# Reading the interface of a minibinder and a TetR family protein

The starting design is a 69-residue helical minibinder. Its target is a TetR family transcriptional regulator C-terminal domain-containing protein from Actinomycetota.

Target: MYYLVQRGCNGRGFRGGCPLGSLVTEVVDRDDRLRTIAAEAFSAWEDRLATGLAALMEQGELRHHADPGRLAEETMATVQGGYLLSTTKHKARPMRQALDAAFERLTSFAW

Starting binder: MKYLDRYKEAYESVKSGKPAPITEKEFEELVEKIESGDFDNELDKDGLEFLISGFKLLFMFKEFQKYDD

Computed backbone of the complex, before any changes:
Amino acid sequence: MYYLVQRGCNGRGFRGGCPLGSLVTEVVDRDDRLRTIAAEAFSAWEDRLATGLAALMEQGELRHHADPGRLAEETMATVQGGYLLSTTKHKARPMRQALDAAFERLTSFAW
Amino acid sequence: MKYLDRYKEAYESVKSGKPAPITEKEFEELVEKIESGDFDNELDKDGLEFLISGFKLLFMFKEFQKYDD
């Protein structure tokens, strides 16, 4: 099982973004140290994604007019929304729809 | 092979219920190598960052597919 939240968002072999945004939000309002850890983890995931998107633009897979930092932030927000709803509703569909939307957004910048 | 095409192939495979093209163990090993600096001077490092981010999302999604059972 993938225990990212239980390990302070530095789960097995991965550092960055916490996938349980909804649960983290409730906990972080009550613990300032956990809030800071979670914020840094989300930022690290966004930075990693932004770096990858910038590389795709340099390699010609995506058009250069896109702002990779903004796109990474949009992706994070979309994925966390899907995660929240899938976790809360016990259904895969909200997460699938979020991933579909994020990928469609990315491919709108492809050639 | 383009990184965008690699992600799309993996995503479509997971959506159809097939195994991801890379195991969680292989993914964790790749992340560790990138974080340790093994690829810091490689152009491929930055392209791999895209795949790392994308594969993380696919592993999260695969866990939710259990609800469809």

Every structure and every effect on binding described here comes from computation, not experiment.

The binder's third helix lays Phe50, Leu57, Met60, Phe61 and Phe64 along a largely hydrophobic surface that includes target Trp45, Leu53, Tyr83, Met95 and Leu99. Its first helix runs alongside, with Tyr11 and Lys15 reaching target Arg96 and Asp100. This design is our first running best.

## 1. E35D and E49L

As far as predicted binding goes, E35D with E49L is neutral, and the running best stands. Binder Asp35 keeps the salt bridge to target Arg48. Binder Leu49 gives up its predecessor's bridge but still lies against target Arg48 and Thr51, suggesting that charge is dispensable there.

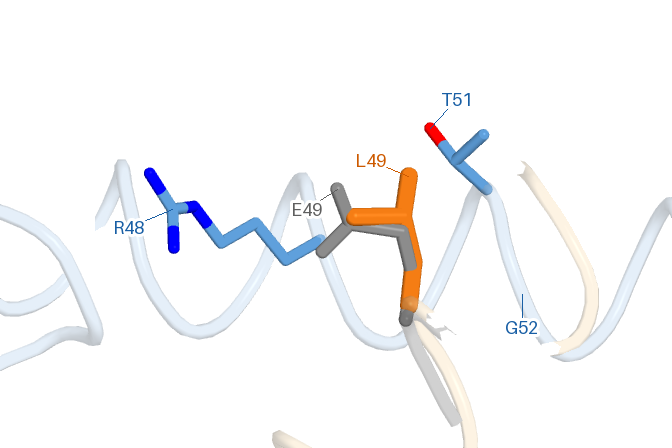
E49L beside target Arg48, Thr51 and Gly52, with the old side chain gray, the new one orange and target residues blue. Dashes in these pictures mark polar contacts in a single prediction; the text counts only contacts that most of the models share.

## 2. Y11F, K56M, Q65K and D68E

Swapped into the running best, Y11F, K56M, Q65K and D68E severely impair predicted binding and are dropped. No reliable pose emerges. Binder Tyr11 hydrogen-bonds to target Asp100 in the parent, so losing its hydroxyl is a plausible cost, although the other changes may contribute.

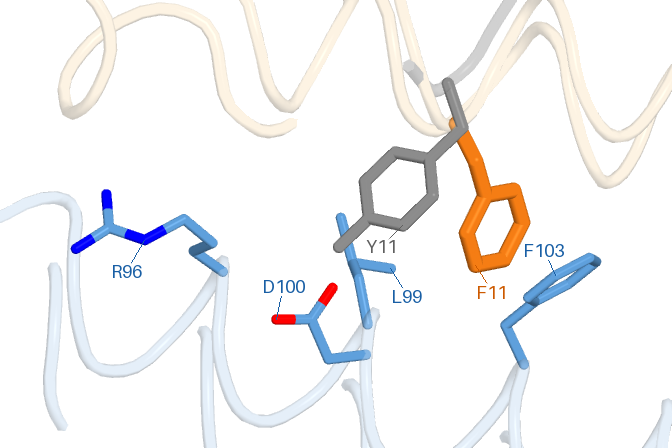
Y11F, with the variant laid onto the earlier pose, near target Arg96, Leu99, Asp100 and Phe103.

## 3. M60Q and D68P

The M60Q and D68P variant gains predicted affinity and becomes the running best. Binder Gln60 loses most of methionine's packing against target Trp45, Tyr83 and Met95. Binder Pro68 trades a salt bridge to target Arg96 for a backbone hydrogen bond with Ala92, while binder Asp69 now pairs with target Arg93 and Arg96. Proline may organize the tail, but neither change is tested alone.

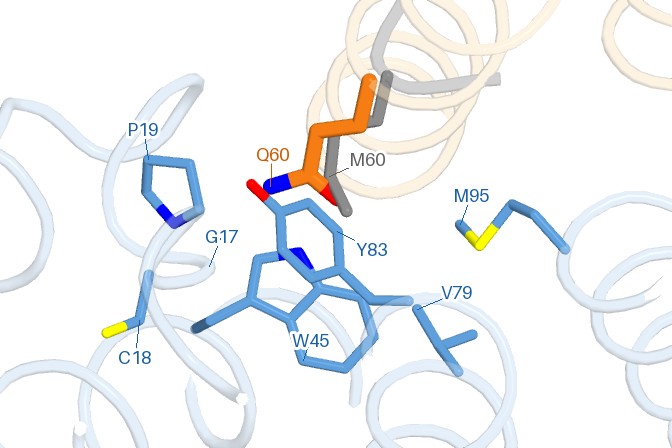
M60Q among target residues including Pro19, Trp45, Tyr83 and Met95.

## 4. K15P and F64M

Carrying K15P and F64M, the binder is expected to bind far worse than the running best. Binder Pro15 loses lysine's contact with target Arg96 and its salt bridge to Asp100, and may also disturb the helix. Binder Met64 retains much of the ring's footprint but misses target Ala92. Neither change is kept.

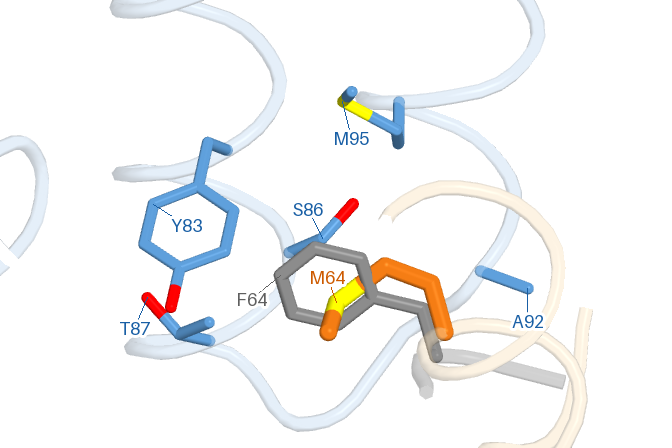
F64M beside target Tyr83, Ser86, Thr87, Ala92 and Met95.

## 5. M1Y, Y11F, F50L and P68L

With M1Y, Y11F, F50L and P68L, the binder is predicted to associate much less readily, and the variant is discarded. Its placement is uncertain, so we reason from the parent. Binder Tyr11 again loses its hydroxyl, and Phe50 loses the ring that covers target Gly52 and nearby leucines. Either loss could matter, as could removing the tail's proline.

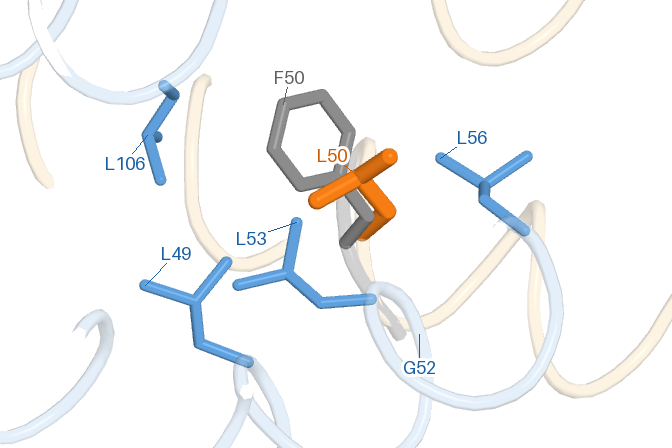
F50L near target Leu49, Gly52, Leu53, Leu56 and Leu106.

## 6. M1Q and E49Q

For modelled binding, M1Q with E49Q is neutral, and neither is adopted. Binder Gln1 rests against target Glu61, which methionine only grazes. Binder Gln49 replaces the salt bridge to target Arg48 with a hydrogen bond, again suggesting that this charge is optional.

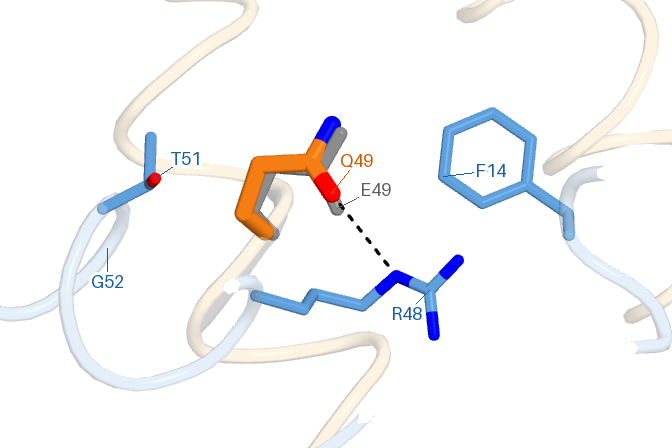
E49Q beside target Phe14, Arg48, Thr51 and Gly52.

## 7. E32Y and E49T

Introduced together, E32Y and E49T impair predicted binding and are dropped. Binder Tyr32 loses glutamate's salt bridge to target Arg12 and finds no stable partner. Binder Thr49 still touches target Arg48, without pairing charges. Since leucine and glutamine appear tolerated there, the cost may come from position 32 or from threonine's poor fit in helices.

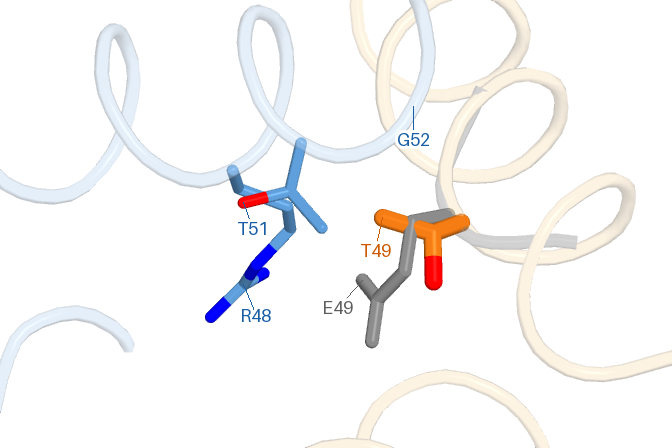
E49T beside target Arg48, Thr51 and Gly52.

## 8. D40E

The D40E variant keeps its computed affinity, leaving the running best in place. This binder loop position has no lasting contact with the target before or after, which probably explains why a longer acid matters little.

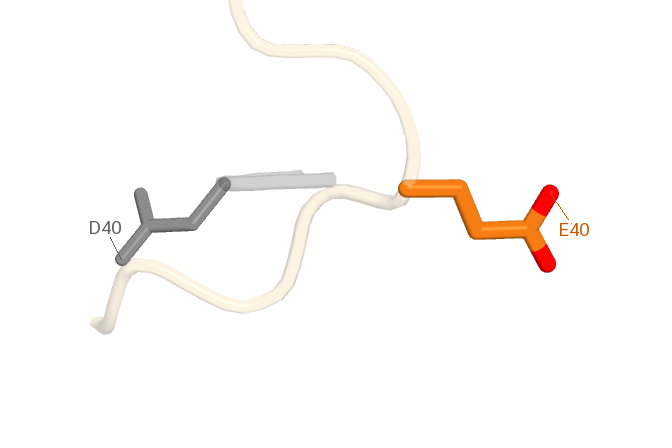
D40E, with the old binder laid onto the new pose and no target residue near enough to draw.

## 9. F59L

Carrying F59L, the binder is predicted to bind better and becomes the running best. Neither side chain at this third-helix position consistently touches the target. Binder Phe27 gains a contact with target Gly16, perhaps through repacking within the binder, but the contacts offer no direct explanation.

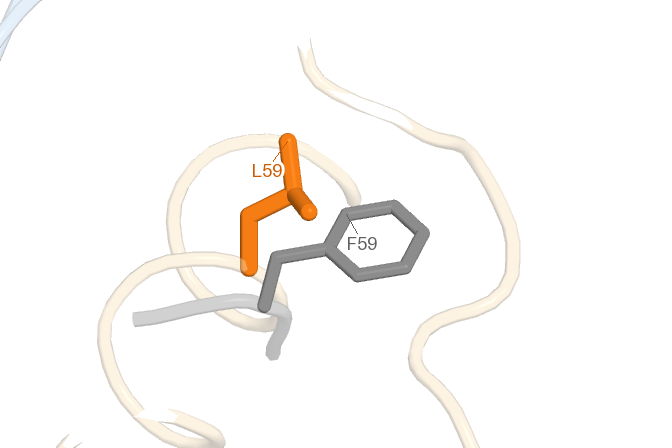
F59L, with no target residue near enough to draw.

## 10. L4N, V31I, K56W and D69N

The L4N, V31I, K56W and D69N variant is expected to associate far less readily and is rejected. It has no dependable pose. In the parent, binder Leu4 nestles against target Leu56 and Leu62, and binder Asp69 pairs with target Arg93 and Arg96. Asparagine seems poorly suited to either role, and tryptophan may crowd position 56, but these effects cannot be separated.

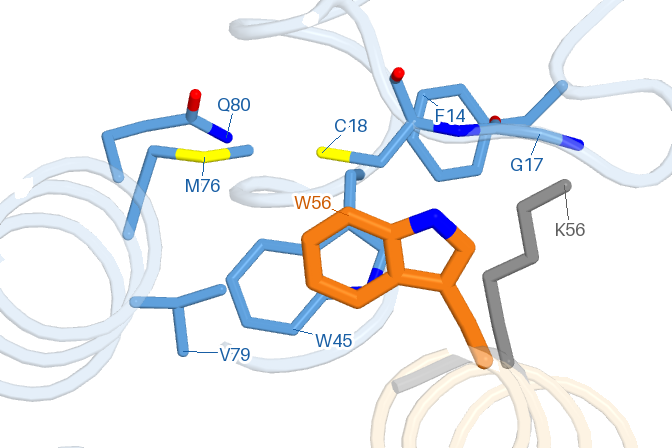
K56W among target residues including Trp45, Met76, Val79 and Gln80.

## 11. K15L, E32A, D46H and D69A

For predicted binding, K15L, E32A, D46H and D69A together are strongly detrimental, and none is kept. Binder His46 still touches target Thr51. However, binder position 15 loses its salt bridge to target Asp100, position 32 its bridge to Arg15, and position 69 those to Arg93 and Arg96. Lost charge pairing is a likely cause.

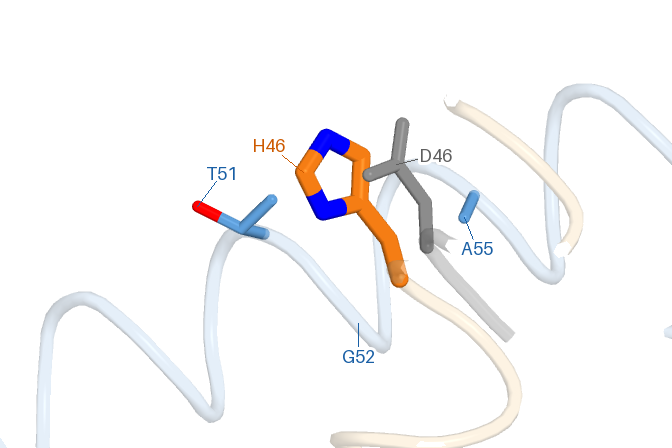
D46H beside target Thr51, Gly52 and Ala55.

## 12. E49L, S53A, K56Q and L57F

Swapped into the third helix, E49L, S53A, K56Q and L57F boost predicted binding, and all enter the running best. Binder Phe57 retains leucine's contacts with target Trp45, Val79 and Leu99 and also reaches target Leu49, Thr75 and Met76. Binder Gln56 leaves target Pro19 to hydrogen-bond with Trp45 and Arg48.

Binder Leu49 and Ala53 lie against target Arg48, and the unchanged binder Gln60 now hydrogen-bonds to target Gln80. Fuller hydrophobic packing and the removal of a positive charge near an arginine may both help, though the credit belongs to the group.

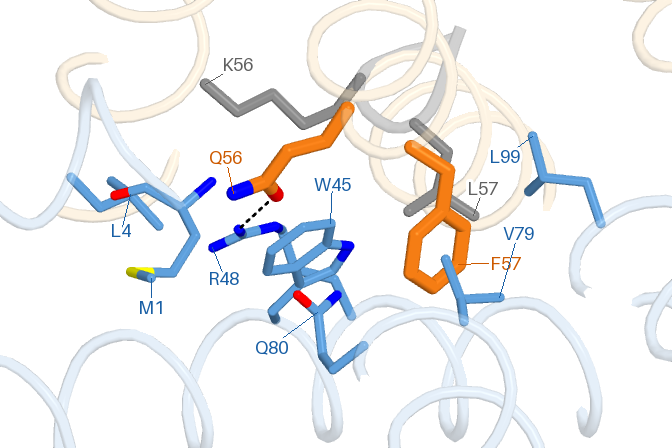
L57F and K56Q among target residues including Trp45, Arg48, Val79, Gln80 and Leu99.

## 13. E24L, L49E, Q56M and P68E

The E24L, L49E, Q56M and P68E variant loses much predicted affinity and is dropped. Binder Leu24 finds target Tyr2, and binder Glu49 restores the bridge to target Arg48. Against that, binder Met56 loses the hydrogen bonds to target Trp45 and Arg48, and binder Glu68 loses the backbone bond to target Ala92. These losses plausibly outweigh the gains.

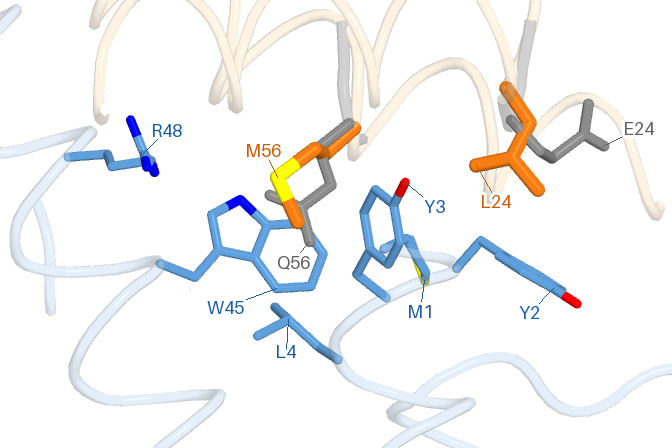
Q56M and E24L near target residues including Met1, Tyr2, Trp45 and Arg48.

## 14. K8I and G47S

Carrying K8I and G47S, the binder is modelled to bind worse, so the running best stands. Binder Ile8 touches target Phe103 as lysine does. Binder Ser47 gains a hydrogen bond to target Gln59, but binder Asp44 loses its own, and binder Leu4 leaves target Leu56. Glycine may simply allow a closer fit.

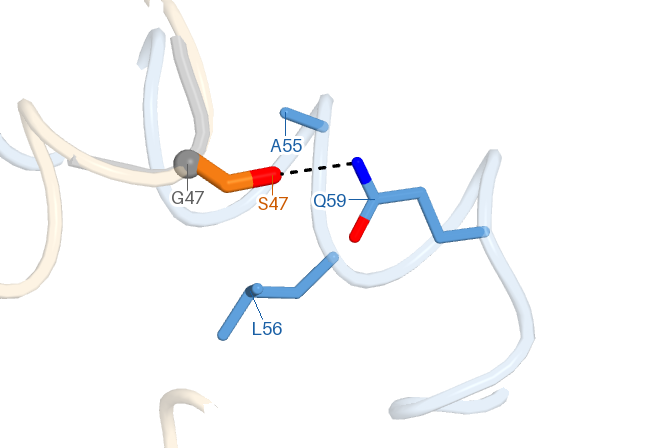
G47S beside target Ala55, Leu56 and Gln59.

## 15. K15R and E28D

With K15R and E28D, the binder is predicted to associate far less readily, and both are rejected. Binder Arg15 keeps the bridge to target Asp100 but brings its positive charge close to target Arg96. Binder Asp28 shifts from target Arg7 to target Arg15 and Gly16. Repulsion is a reasonable suspect, though the second change may share the blame.

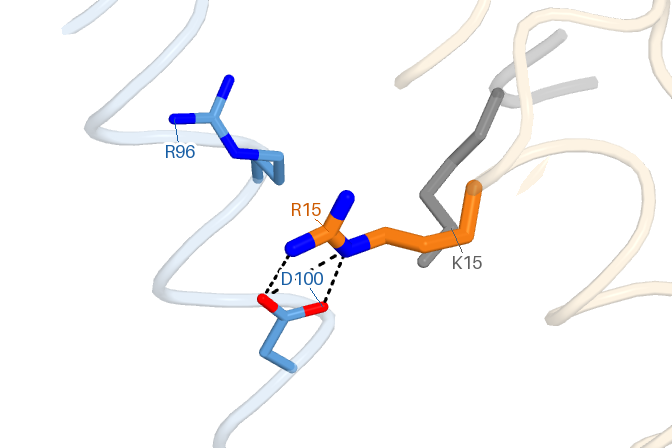
K15R beside target Arg96 and Asp100.

## 16. F61Y

As far as predicted binding goes, F61Y is strongly detrimental, and it is not kept. Binder Tyr61 gains a hydrogen bond to target Asp100 but loses contact with Met95. The pose shifts, and binder Tyr11 loses its hold on target Leu99 and the Arg96 backbone. The added hydroxyl apparently disrupts more than it contributes.

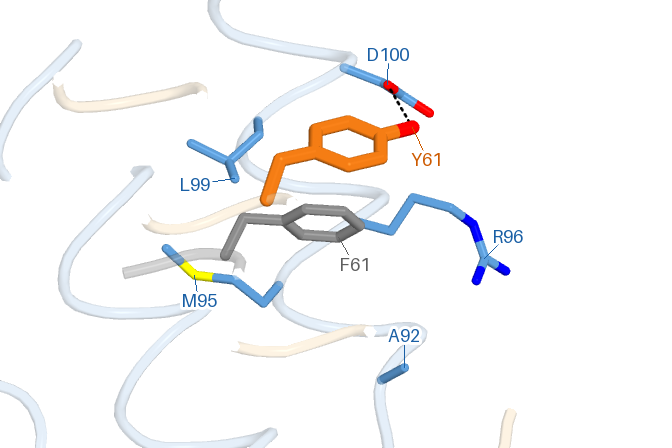
F61Y near target Ala92, Met95, Arg96, Leu99 and Asp100.

## 17. Q60M and F64V

Swapped into the running best, Q60M and F64V leave predicted binding about the same and are not adopted. Binder Met60 preserves glutamine's packing without the hydrogen bond to target Gln80. The smaller binder Val64 keeps target Tyr83, Ser86 and Met95 but misses Thr87 and Ala92. Both positions may be tolerant, or the changes may offset each other.

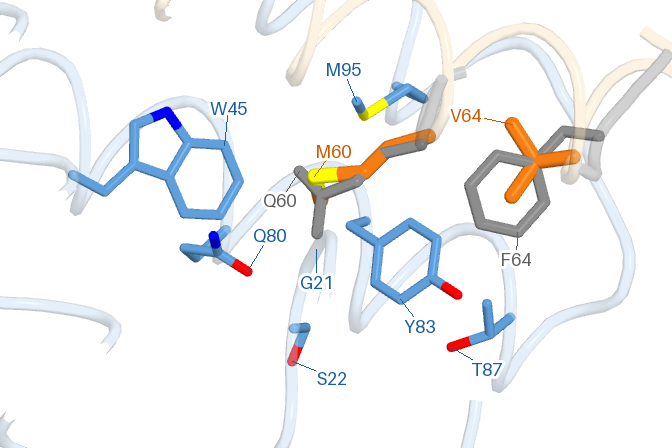
Q60M and F64V among target residues including Trp45, Gln80, Tyr83, Thr87 and Met95.

## The overall best and what the target favors

The best design is variant 12, which carries E49L, S53A, K56Q, L57F, F59L, M60Q and D68P relative to the start. Its predicted binding is far better, and its interface is confidently modelled.

Final binder: MKYLDRYKEAYESVKSGKPAPITEKEFEELVEKIESGDFDNELDKDGLLFLIAGFQFLLQFKEFQKYPD

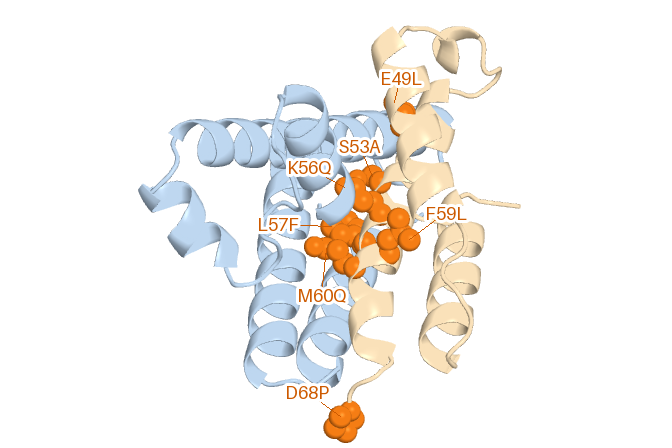
The whole final complex, with the target pale blue, the binder pale orange and side chains that differ from the start as orange spheres.

The predictions favor a hydrophobic face on the binder's third helix: Phe50 over target Gly52, Phe57 among target Trp45, Met76 and Val79, and Phe61 against target Met95 and Leu99. Binder positions 49, 60 and 64 appear more forgiving, and leucine is preferred to phenylalanine at 59, outside the interface.

Around that face, they favor well-placed polar partners. Binder Tyr11 and Lys15 meet target Asp100, binder Gln56 bonds to target Trp45 and Arg48, and binder Glu32 faces the target's N-terminal arginines. In the binder's tail, Pro68 and Asp69 engage target Ala92, Arg93 and Arg96.

The clearest thing they disfavor is a hydroxyl on the ring at binder position 61. With less certainty, because the changes come in groups, they also argue against removing the hydroxyl of binder Tyr11, replacing Lys15, making Leu4 polar, enlarging Gly47, putting a large hydrophobic residue at 56, or neutralizing Glu32 or Asp69.